# Shaping a nanobody against a bacterial TfoX domain

The starting design is a 117-residue nanobody that sits against a bacterial TfoX N-terminal domain-containing protein, using all three of its binding loops (CDRs) and a little framework. All structures and binding changes described here are computational predictions rather than experimental observations.

Target sequence: MTAKDFQRIALSLDGVEEGSHMGAVDFRVGGRIFATLASVKQGYGNLMLTPEVQAEFLAERPDLFLPIHGGWGKMGMTYIRLAEADEDSLRGALHSAWKLRMDKNKKSGKSAGRRAGKAAKSR

Starting nanobody: QLQLVESGGGLVQAGGSMRLSCAASGSIDDYLMGWHRQAPGKQRELVAAIFEDTTYYDDSVKGRFTISRDNTKNTVYLQMNSLKVEDTAVYYCARAPAAGLGSEEYWGQGTQVTVSS

Predicted starting complex, target first:
Amino acid sequence: MTAKDFQRIALSLDGVEEGSHMGAVDFRVGGRIFATLASVKQGYGNLMLTPEVQAEFLAERPDLFLPIHGGWGKMGMTYIRLAEADEDSLRGALHSAWKLRMDKNKKSGKSAGRRAGKAAKSR
Amino acid sequence: QLQLVESGGGLVQAGGSMRLSCAASGSIDDYLMGWHRQAPGKQRELVAAIFEDTTYYDDSVKGRFTISRDNTKNTVYLQMNSLKVEDTAVYYCARAPAAGLGSEEYWGQGTQVTVSS
């Protein structure tokens, strides 16, 4: 897969907006980042996972996923190797990052109050 | 350019407490903020990190140190309790972009923490 495929699939997810962070393309839902293309020159997509989901992904597909170095990796941030990904694996990975962000936004309560107003309008 | 200024370091007796602050000249929202330390003759090591409501602690400080932040003040804190002589180091604040690539990290000048027995 390519960076364009990553972008296309990310933007296909409900409520996703494209943004920029330090000159790199990012993807947000509810105003919060869940994925980026900051490492595209190294052949990676960047996914914001939890340590638990990261561990599952690393165990199942060590050829596809690796942790981001340092504090990011320790907090669950994960590279996906774009060249090793197919359509289904990239969709599954991006959907997982998006779902984790959606669940985290809902659990905040304070953010849900502000976003609940937006969600009610969109219906 | 972004500036990070650490404060709150000094001399403290073992078993004591100290709170470090890191004031950023720009937003820390959507960034990983971290505290690193470098003891004499040792390499710099990550002590604690925070992104949104998620935290990480090195095993050597877990249960004793607490990282927190105030996005309205663009400030990160490190509360250090039950201090040990081996906690003696220069403590550095760092900001890393959400991208996770190290060449864009910003560092403060550091604050000395000295724990006496």
């Amino acid at each position: 897969m390519t960076a364009k495929d990553f972008q296309r699939i990310a933007l296909s997810l409900d409520g996703v907006e494209e943004g920029s962070h330090m000159g790199a393309v990012d993807f947000r839902v509810g105003g919060r980042i869940f994925a980026t293309l900051a490492s595209v020159k190294q052949g990676y997509g960047n996914l914001m996972l939890t340590p638990e989901v990261q561990a599952e992904f690393l165990a199942e597909r060590p050829d596809l996923f690796l942790p981001i170095h340092g504090g990011w990796g320790k907090m669950g941030m994960t590279y996906i190797r774009l060249a090793e990904a197919d359509e289904d694996s990239l969709r599954g990975a991006l959907h997982s990052a998006w779902k984790l962000r959606m669940d985290k936004n809902k659990k905040s309560g304070k953010s849900a109050g502000r976003r609940a107003g937006k969600a009610a309008k969109s219906r | 350019q972004l500036q990070l200024v650490e404060s709150g370091g000094g001399l403290v007796q073992a078993g004591g407490s100290m709170r470090l602050s890191c004031a950023a000249s720009g937003s820390i929202d959507d960034y990983l903020m971290g505290w690193h330390r470098q003891a004499p003759g040792k390499q710099r090591e990550l002590v604690a990190a925070i992104f949104e409501d998620t935290t990480y602690y090195d095993d050597s400080v877990k249960g004793r140190f607490t990282i927190s932040r105030d996005n309205t003040k663009n400030t990160v804190y490190l509360q250090m309790n039950s201090l040990k002589v081996e906690d003696t180091a220069v403590y550095y604040c760092a900001r890393a972009p959400a991208a996770g690539l190290g060449s864009e990290e910003y560092w403060g000048q550091g604050t000395q923490v000295t724990v006496s027995s």

Residues are numbered sequentially along each chain, not by an antibody scheme. The binder's Leu32, Phe51, Thr54 and Ala96 cover a hydrophobic patch formed by target Met48, Trp72, Met75 and Met77. Nearby, binder Glu52 forms salt bridges with target Arg32, Arg101 and Lys104. CDR1 also touches target His21, while CDR3 reaches target Met22, Ser39 and Asn46. Each variant is made from, and compared with, the best design so far, called the parent.

## Y56E

Tyr56 in CDR2 rests against target Lys74. Is Y56E likely to harm binding?

Yes, it is predicted to be harmful, so Tyr56 stays. The glutamate lies against target Pro51 and Met75 instead of pairing with the lysine. An aromatic ring probably suits the lysine's hydrocarbon stem better.

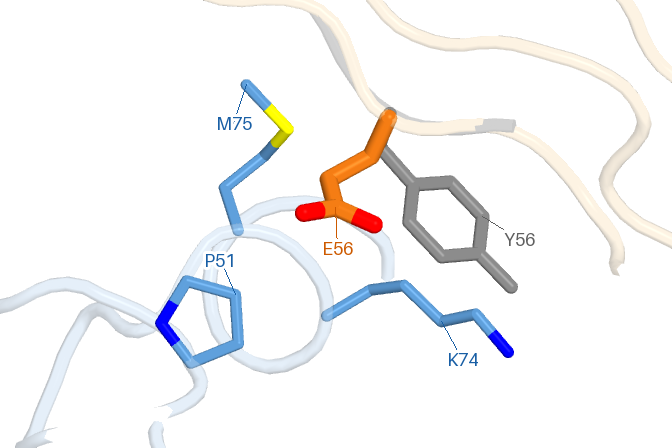
Y56E near target Pro51, Lys74 and Met75, with the old binder laid onto the new pose, the old side chain gray, the new one orange and target residues blue. In every panel, a dashed line is a polar contact in that particular model; the text follows the consensus of the predictions, so the two can differ.

## S103I

Ser103 in CDR3 makes no lasting contact with the target. How does S103I look for binding?

Unremarkable, with predicted binding about the same, and the parent is kept. Isoleucine finds no steady partner either, which may be why the added bulk matters little.

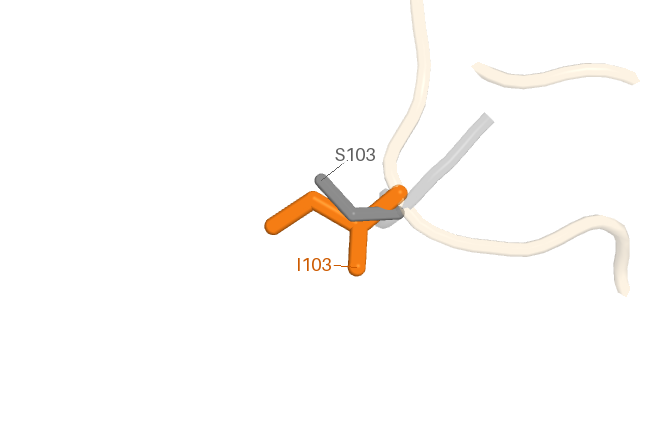
S103I, with no target residue close enough to be drawn.

## F51Y, T54G and S103I

In CDR2, Phe51 lies against target Met48 and Met77, and Thr54 against target Met75, while Ser103 in CDR3 has no steady partner. Do F51Y, T54G and S103I together favour or disfavour binding?

They favour predicted binding, and all three enter the parent. Binder Tyr51 meets target Met48 and Trp72, Gly54 only grazes target Met75, and Ile103 remains unengaged. Since S103I alone is neutral, the CDR2 pair is the likelier source, perhaps by letting the loop settle differently on the hydrophobic patch.

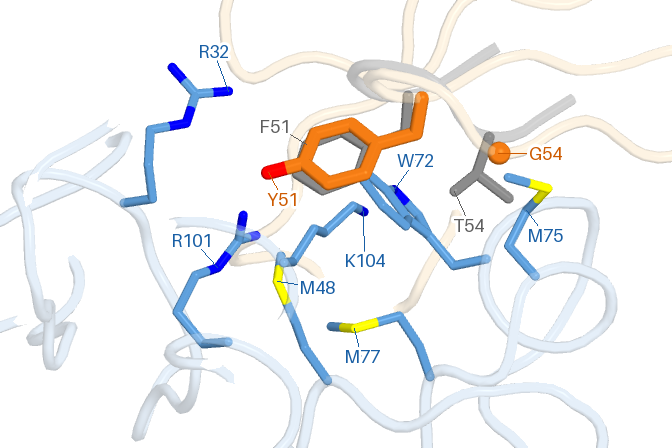
F51Y and T54G with target Arg32, Met48, Trp72, Met75, Met77, Arg101 and Lys104.

## L32F

Leu32 in CDR1 nestles against target Gly71, Trp72 and Met75. Is L32F likely to be harmful?

Yes, modelled binding weakens, and leucine stays. The ring touches target Trp72, Met75 and Met77, but binder Tyr51, Pro97 and Ala98 lose their contacts with that tryptophan. Despite new contacts elsewhere, the larger side chain seems to crowd its neighbours.

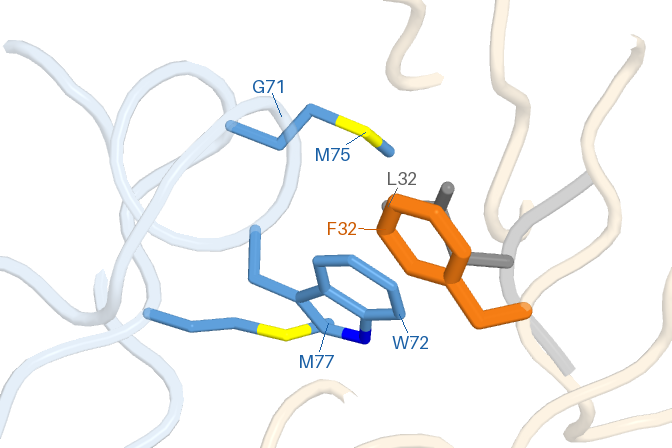
L32F beside target Gly71, Trp72, Met75 and Met77.

## G54L

Gly54 in CDR2 just brushes target Met75. How does G54L look for binding?

Poor; predicted binding deteriorates, and glycine is retained. Leucine packs against target Met75, and binder Ala99 gains target Thr36, so the contacts do not explain the loss. The loop may prefer a small residue or glycine's backbone freedom.

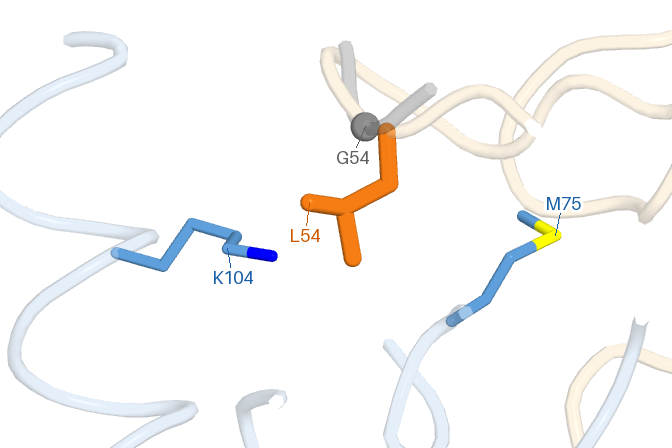
G54L near target Met75 and Lys104.

## D30S, P97F and G102L

Asp30 in CDR1 forms a salt bridge with target Arg32. In CDR3, Pro97 makes a backbone hydrogen bond to target Trp72, and Gly102 skims target Ile68, His69, Gly70 and Trp72. Do D30S, P97F and G102L favour or disfavour binding?

They disfavour it in the prediction and are dropped. Binder Ser30 hydrogen-bonds to target Arg32, Phe97 leans on target His21, and Leu102 meets target His69 and Trp72. The new packing may not repay the lost salt bridge and backbone bond, though no single mutation can be blamed.

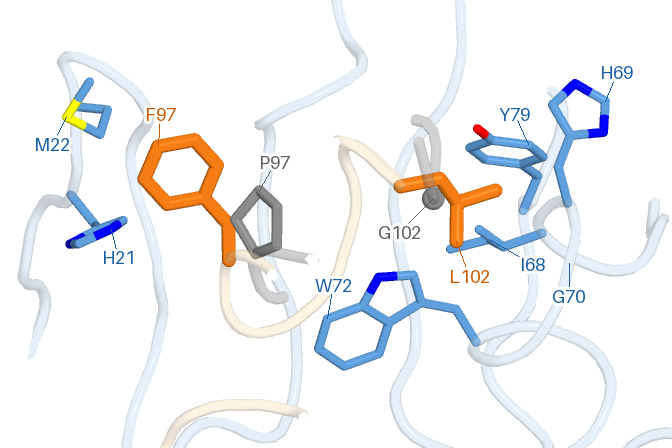
P97F and G102L with target residues including His21, His69 and Trp72.

## Y51E

Tyr51 in CDR2 sits against target Met48 and Trp72. Is Y51E likely to harm binding?

Yes, the predicted loss is large, and tyrosine stays. The variant cannot be placed reliably on the target, so its contacts are unknown. Replacing a ring with a carboxylate on a greasy surface probably both removes packing and strips water from a charge.

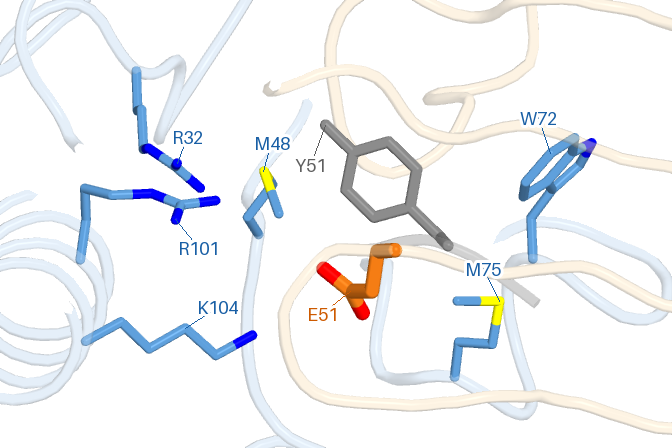
Y51E with target Arg32, Met48, Trp72, Met75, Arg101 and Lys104.

## Y51F, A98I and I103S

Binder Tyr51 contacts target Met48 and Trp72. In CDR3, Ala98 touches the same tryptophan and makes a backbone hydrogen bond to target His21, while Ile103 lacks a steady partner. How do Y51F, A98I and I103S look?

Unremarkable, with computed binding essentially unchanged, so the parent stands. Binder Phe51 keeps the same partners, Ile98 meets target Ile33 and Trp72, and Ser103 stays free. The tyrosine hydroxyl appears dispensable, although opposing effects could cancel here.

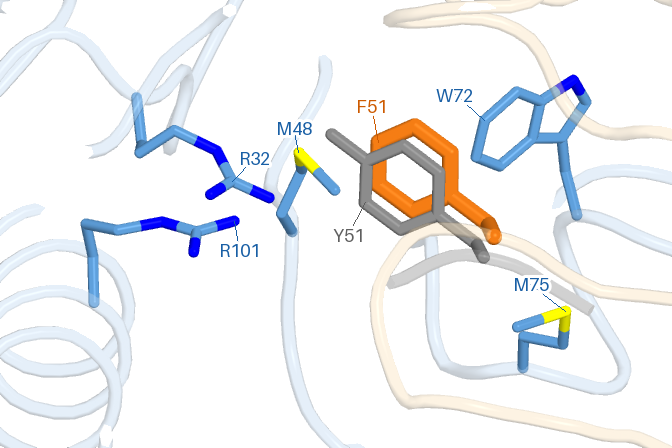
Y51F among target Arg32, Met48, Trp72, Met75 and Arg101.

## A98Q

Ala98 in CDR3 has its backbone bond to target His21 and rests on target Trp72. Does A98Q favour or disfavour binding?

It disfavours modelled binding, and alanine remains. Glutamine hydrogen-bonds to and lies against target His21, but leaves the tryptophan, and the binder shifts position. This site seems to suit nonpolar side chains, since alanine and isoleucine both keep the tryptophan contact.

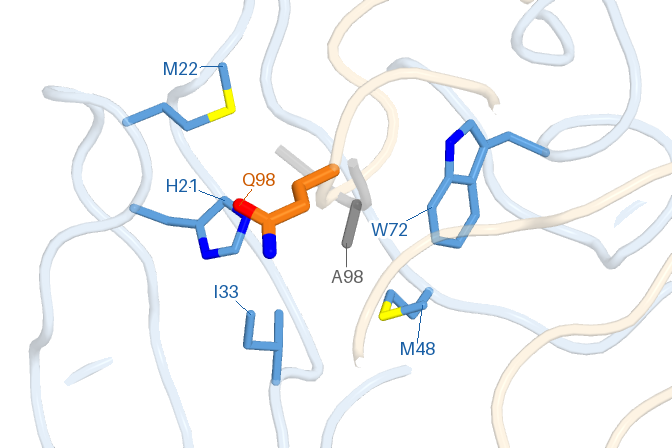
A98Q with target His21, Met22, Ile33, Met48 and Trp72.

## P97L

Pro97 in CDR3 holds target Trp72 through a backbone hydrogen bond. Is P97L likely to be harmful?

Yes, binding is expected to suffer, so proline stays. Leucine makes no stable target contact, although binder Leu101 picks up target Ala38. Proline's rigid ring probably holds CDR3 in a useful shape.

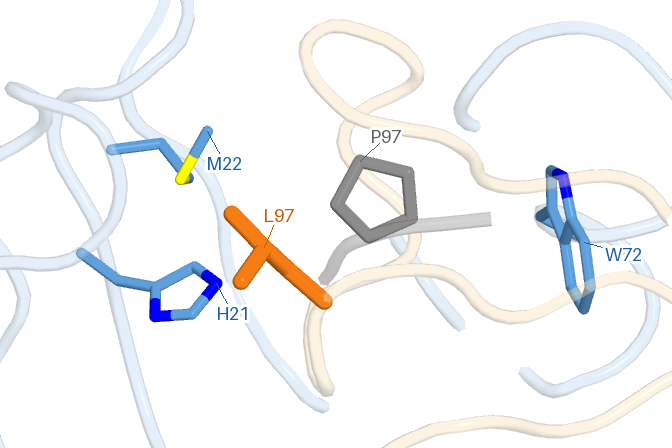
P97L near target His21, Met22 and Trp72.

## L32I, E52Y and P97M

Binder Leu32 touches target Gly71, Trp72 and Met75, and binder Pro97 bonds to that tryptophan. Glu52 in CDR2 pairs with target Arg32, Arg101 and Lys104. How do L32I, E52Y and P97M look?

Very poor; predicted binding deteriorates sharply, and none is kept. Binder Tyr52 rests on target Arg32 and hydrogen-bonds to the backbone of target Ile33, but cannot form salt bridges. Binder Ile32 stays on the hydrophobic patch, and Met97 meets target His21 and Met22. The lost charge is a plausible cause, even with binder Asp53 now reaching target Arg101, but its effect is not isolated.

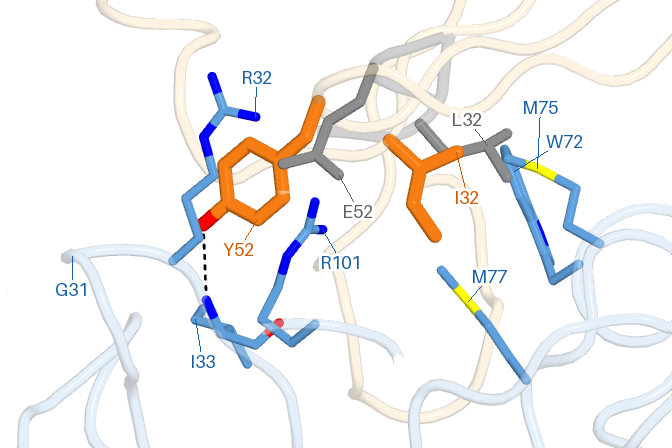
E52Y and L32I with target residues including Arg32, Ile33, Trp72, Met75 and Arg101.

## E52D

Glu52 in CDR2 bridges to target Arg32, Arg101 and Lys104. Does E52D favour or disfavour binding?

It disfavours computed binding, and glutamate stays. Aspartate pairs only with target Arg32, which also loses its salt bridges to binder Asp29 and Asp30. The charge is unchanged but the side chain is one carbon shorter, suggesting that reach matters in this basic cluster.

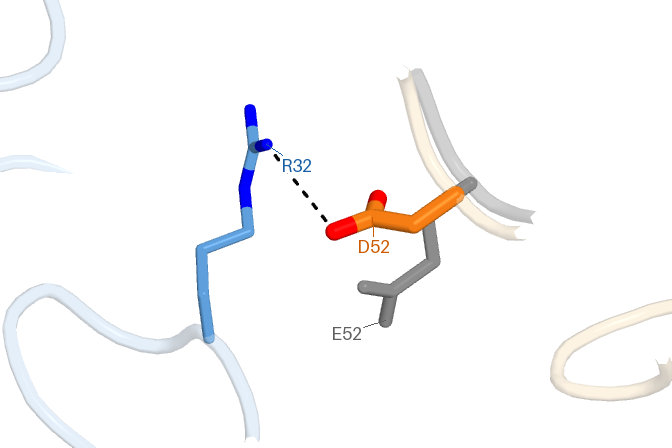
E52D beside target Arg32, with the old binder laid onto the new pose.

## T55L, Y56D and G100K

In CDR2, Thr55 grazes target Met75 and Tyr56 lies along target Lys74, while Gly100 in CDR3 skims target Ala38, Ser39 and Asn46. Are T55L, Y56D and G100K likely to harm binding?

Yes, severely in the prediction, so the parent stands. Binder Leu55 and Asp56 keep the same neighbours, Lys100 hardly reaches target His21 and Ala38, and binder Pro97 loses its bond to target Trp72. Trading the ring for an acid echoes Y56E, but any of these mutations may contribute.

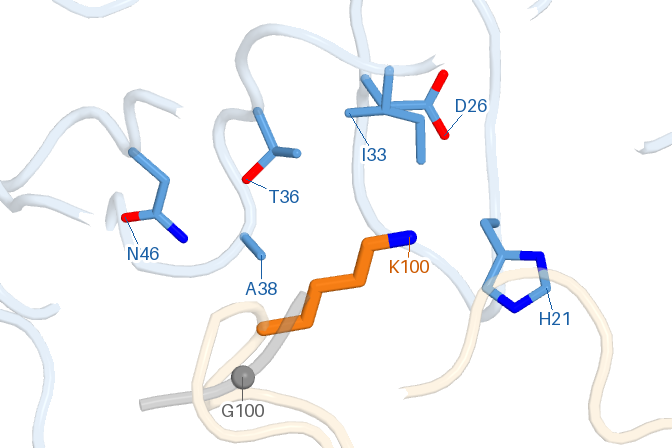
G100K with target His21, Asp26, Ile33, Thr36, Ala38 and Asn46.

## G100L

Gly100 in CDR3 makes only glancing contact with target Ala38, Ser39 and Asn46. How does G100L look for binding?

Promising: predicted binding improves, and this variant becomes the parent. Leucine settles against target His21. That packing apparently outweighs the loss of binder Tyr31's contact with the histidine and binder Pro97's bond to target Trp72.

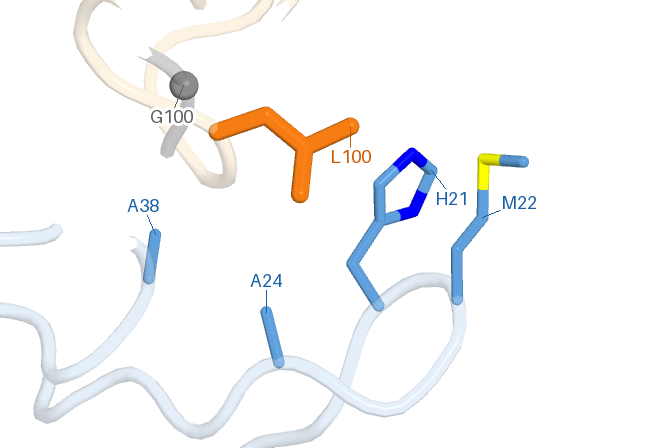
G100L near target His21, Met22, Ala24 and Ala38.

## L32F

In this parent, Leu32 of CDR1 touches target Gly71 and Trp72. Does L32F favour or disfavour binding here?

It again disfavours predicted binding and is set aside. Phenylalanine spreads over target Met48, Trp72, Met75 and Met77, while binder Tyr51 and Leu101 lose contacts on that patch. In both backgrounds, the ring seems to gain its place at its neighbours' expense.

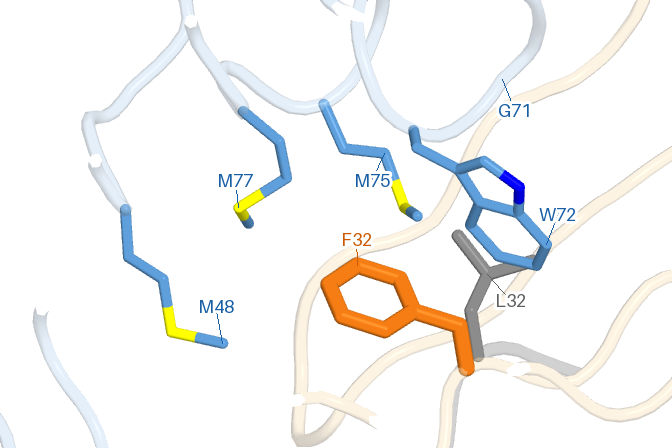
L32F among target Met48, Gly71, Trp72, Met75 and Met77.

## E105T

Glu105 in CDR3 has no consistent target contact. Is E105T likely to be harmful?

No, it is predicted to be beneficial and is carried forward. Threonine only brushes target Trp72. Other contacts rearrange, with some lost while binder Leu32, Leu46 and Ala49 gain target Met77, Gly71 and Met75, respectively. The benefit looks indirect, perhaps from removing a charge near the hydrophobic patch.

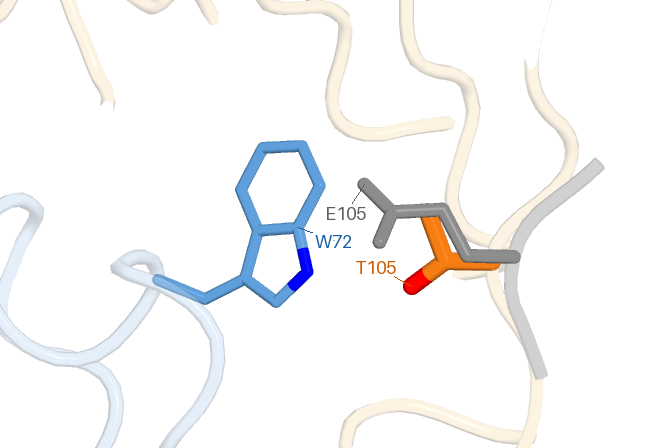
E105T beside target Trp72.

## M33S and L100G

Met33 in CDR1 lightly touches target Trp72, and Leu100 in CDR3 lies against target His21 and Met22. How do M33S and L100G look?

Promising: modelled binding improves, and both are kept. Binder Ser33 and Gly100 make only faint contacts, but binder Asp30 gains packing on target Arg32, Pro97 meets target His21, and Leu101 adds a backbone hydrogen bond to target Ser39. Smaller residues may let the loops reseat. Because leucine outperforms glycine in an earlier parent, the gain could come from M33S or from the combination.

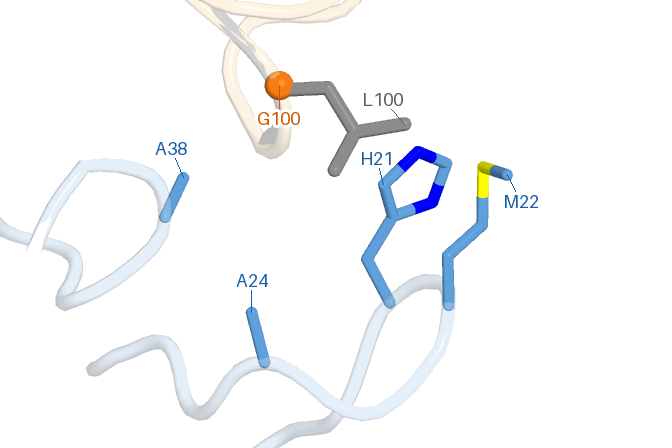
L100G near target His21, Met22, Ala24 and Ala38.

## G100D

Gly100 in CDR3 now skims target His21 and Ala38. Does G100D favour or disfavour binding?

It strongly disfavours predicted binding, so glycine stays. Aspartate scarcely reaches target Ala24 and Ala38 and forms no salt bridge. Binder Asp29 loses its bridge to target Arg32, and binder Tyr51 leaves target Met77. An unpaired charge is probably costly here, consistent with the variant containing G100K.

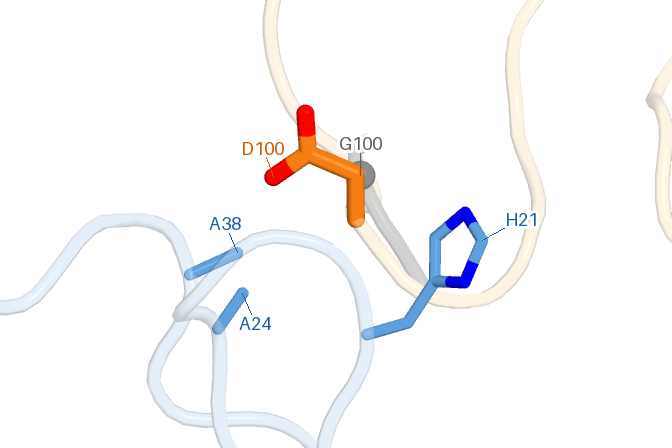
G100D with target His21, Ala24 and Ala38.

## The best design and what the target wants

The best design combines M33S, F51Y, T54G, S103I and E105T. It is predicted to bind far better than the start, with a confidently modelled interface.

Final sequence: QLQLVESGGGLVQAGGSMRLSCAASGSIDDYLSGWHRQAPGKQRELVAAIYEDGTYYDDSVKGRFTISRDNTKNTVYLQMNSLKVEDTAVYYCARAPAAGLGIETYWGQGTQVTVSS

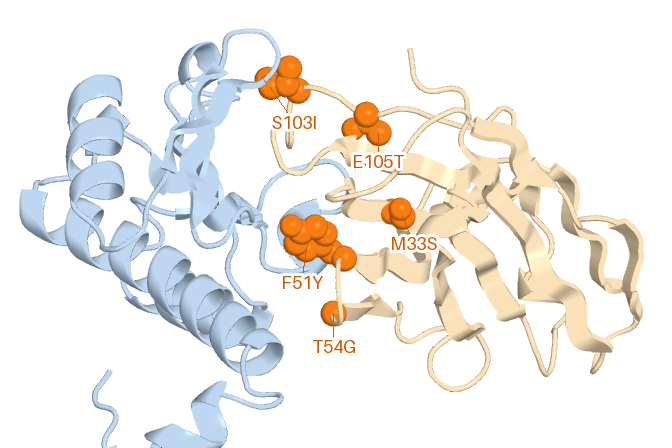
The whole final complex, with the target pale blue, the binder pale orange and side chains that differ from the start as orange spheres.

The predictions favour close-fitting hydrophobic cover for target Met48, Trp72, Met75 and Met77. On the binder, that means leucine at 32 and an aromatic ring at 51, supported by Leu101 and the small Ala49, Ala94 and Ala96, although these supporting positions are not varied. At the edge, binder Tyr56 lies along target Lys74.

For target Arg32, Arg101 and Lys104, they favour a negative charge with enough reach: glutamate at binder position 52, with binder Asp29 and Asp30 also pairing with target Arg32.

Loop shape appears to matter too. The predictions favour keeping binder Gly54 and Pro97, and CDR3 makes backbone hydrogen bonds from Leu101 to target Ser39 and Asn46, and from Gly102 to target His69. Binder position 100 accepts glycine or leucine depending on its surroundings, and threonine is preferred to glutamate at 105.

The binder changes they discourage are acids at 51 or 56, charge at 100, extra bulk at 32 or 54, glutamine at 98 and a shorter acid at 52. A side chain that gains contacts of its own can still weaken predicted binding when its neighbours lose theirs.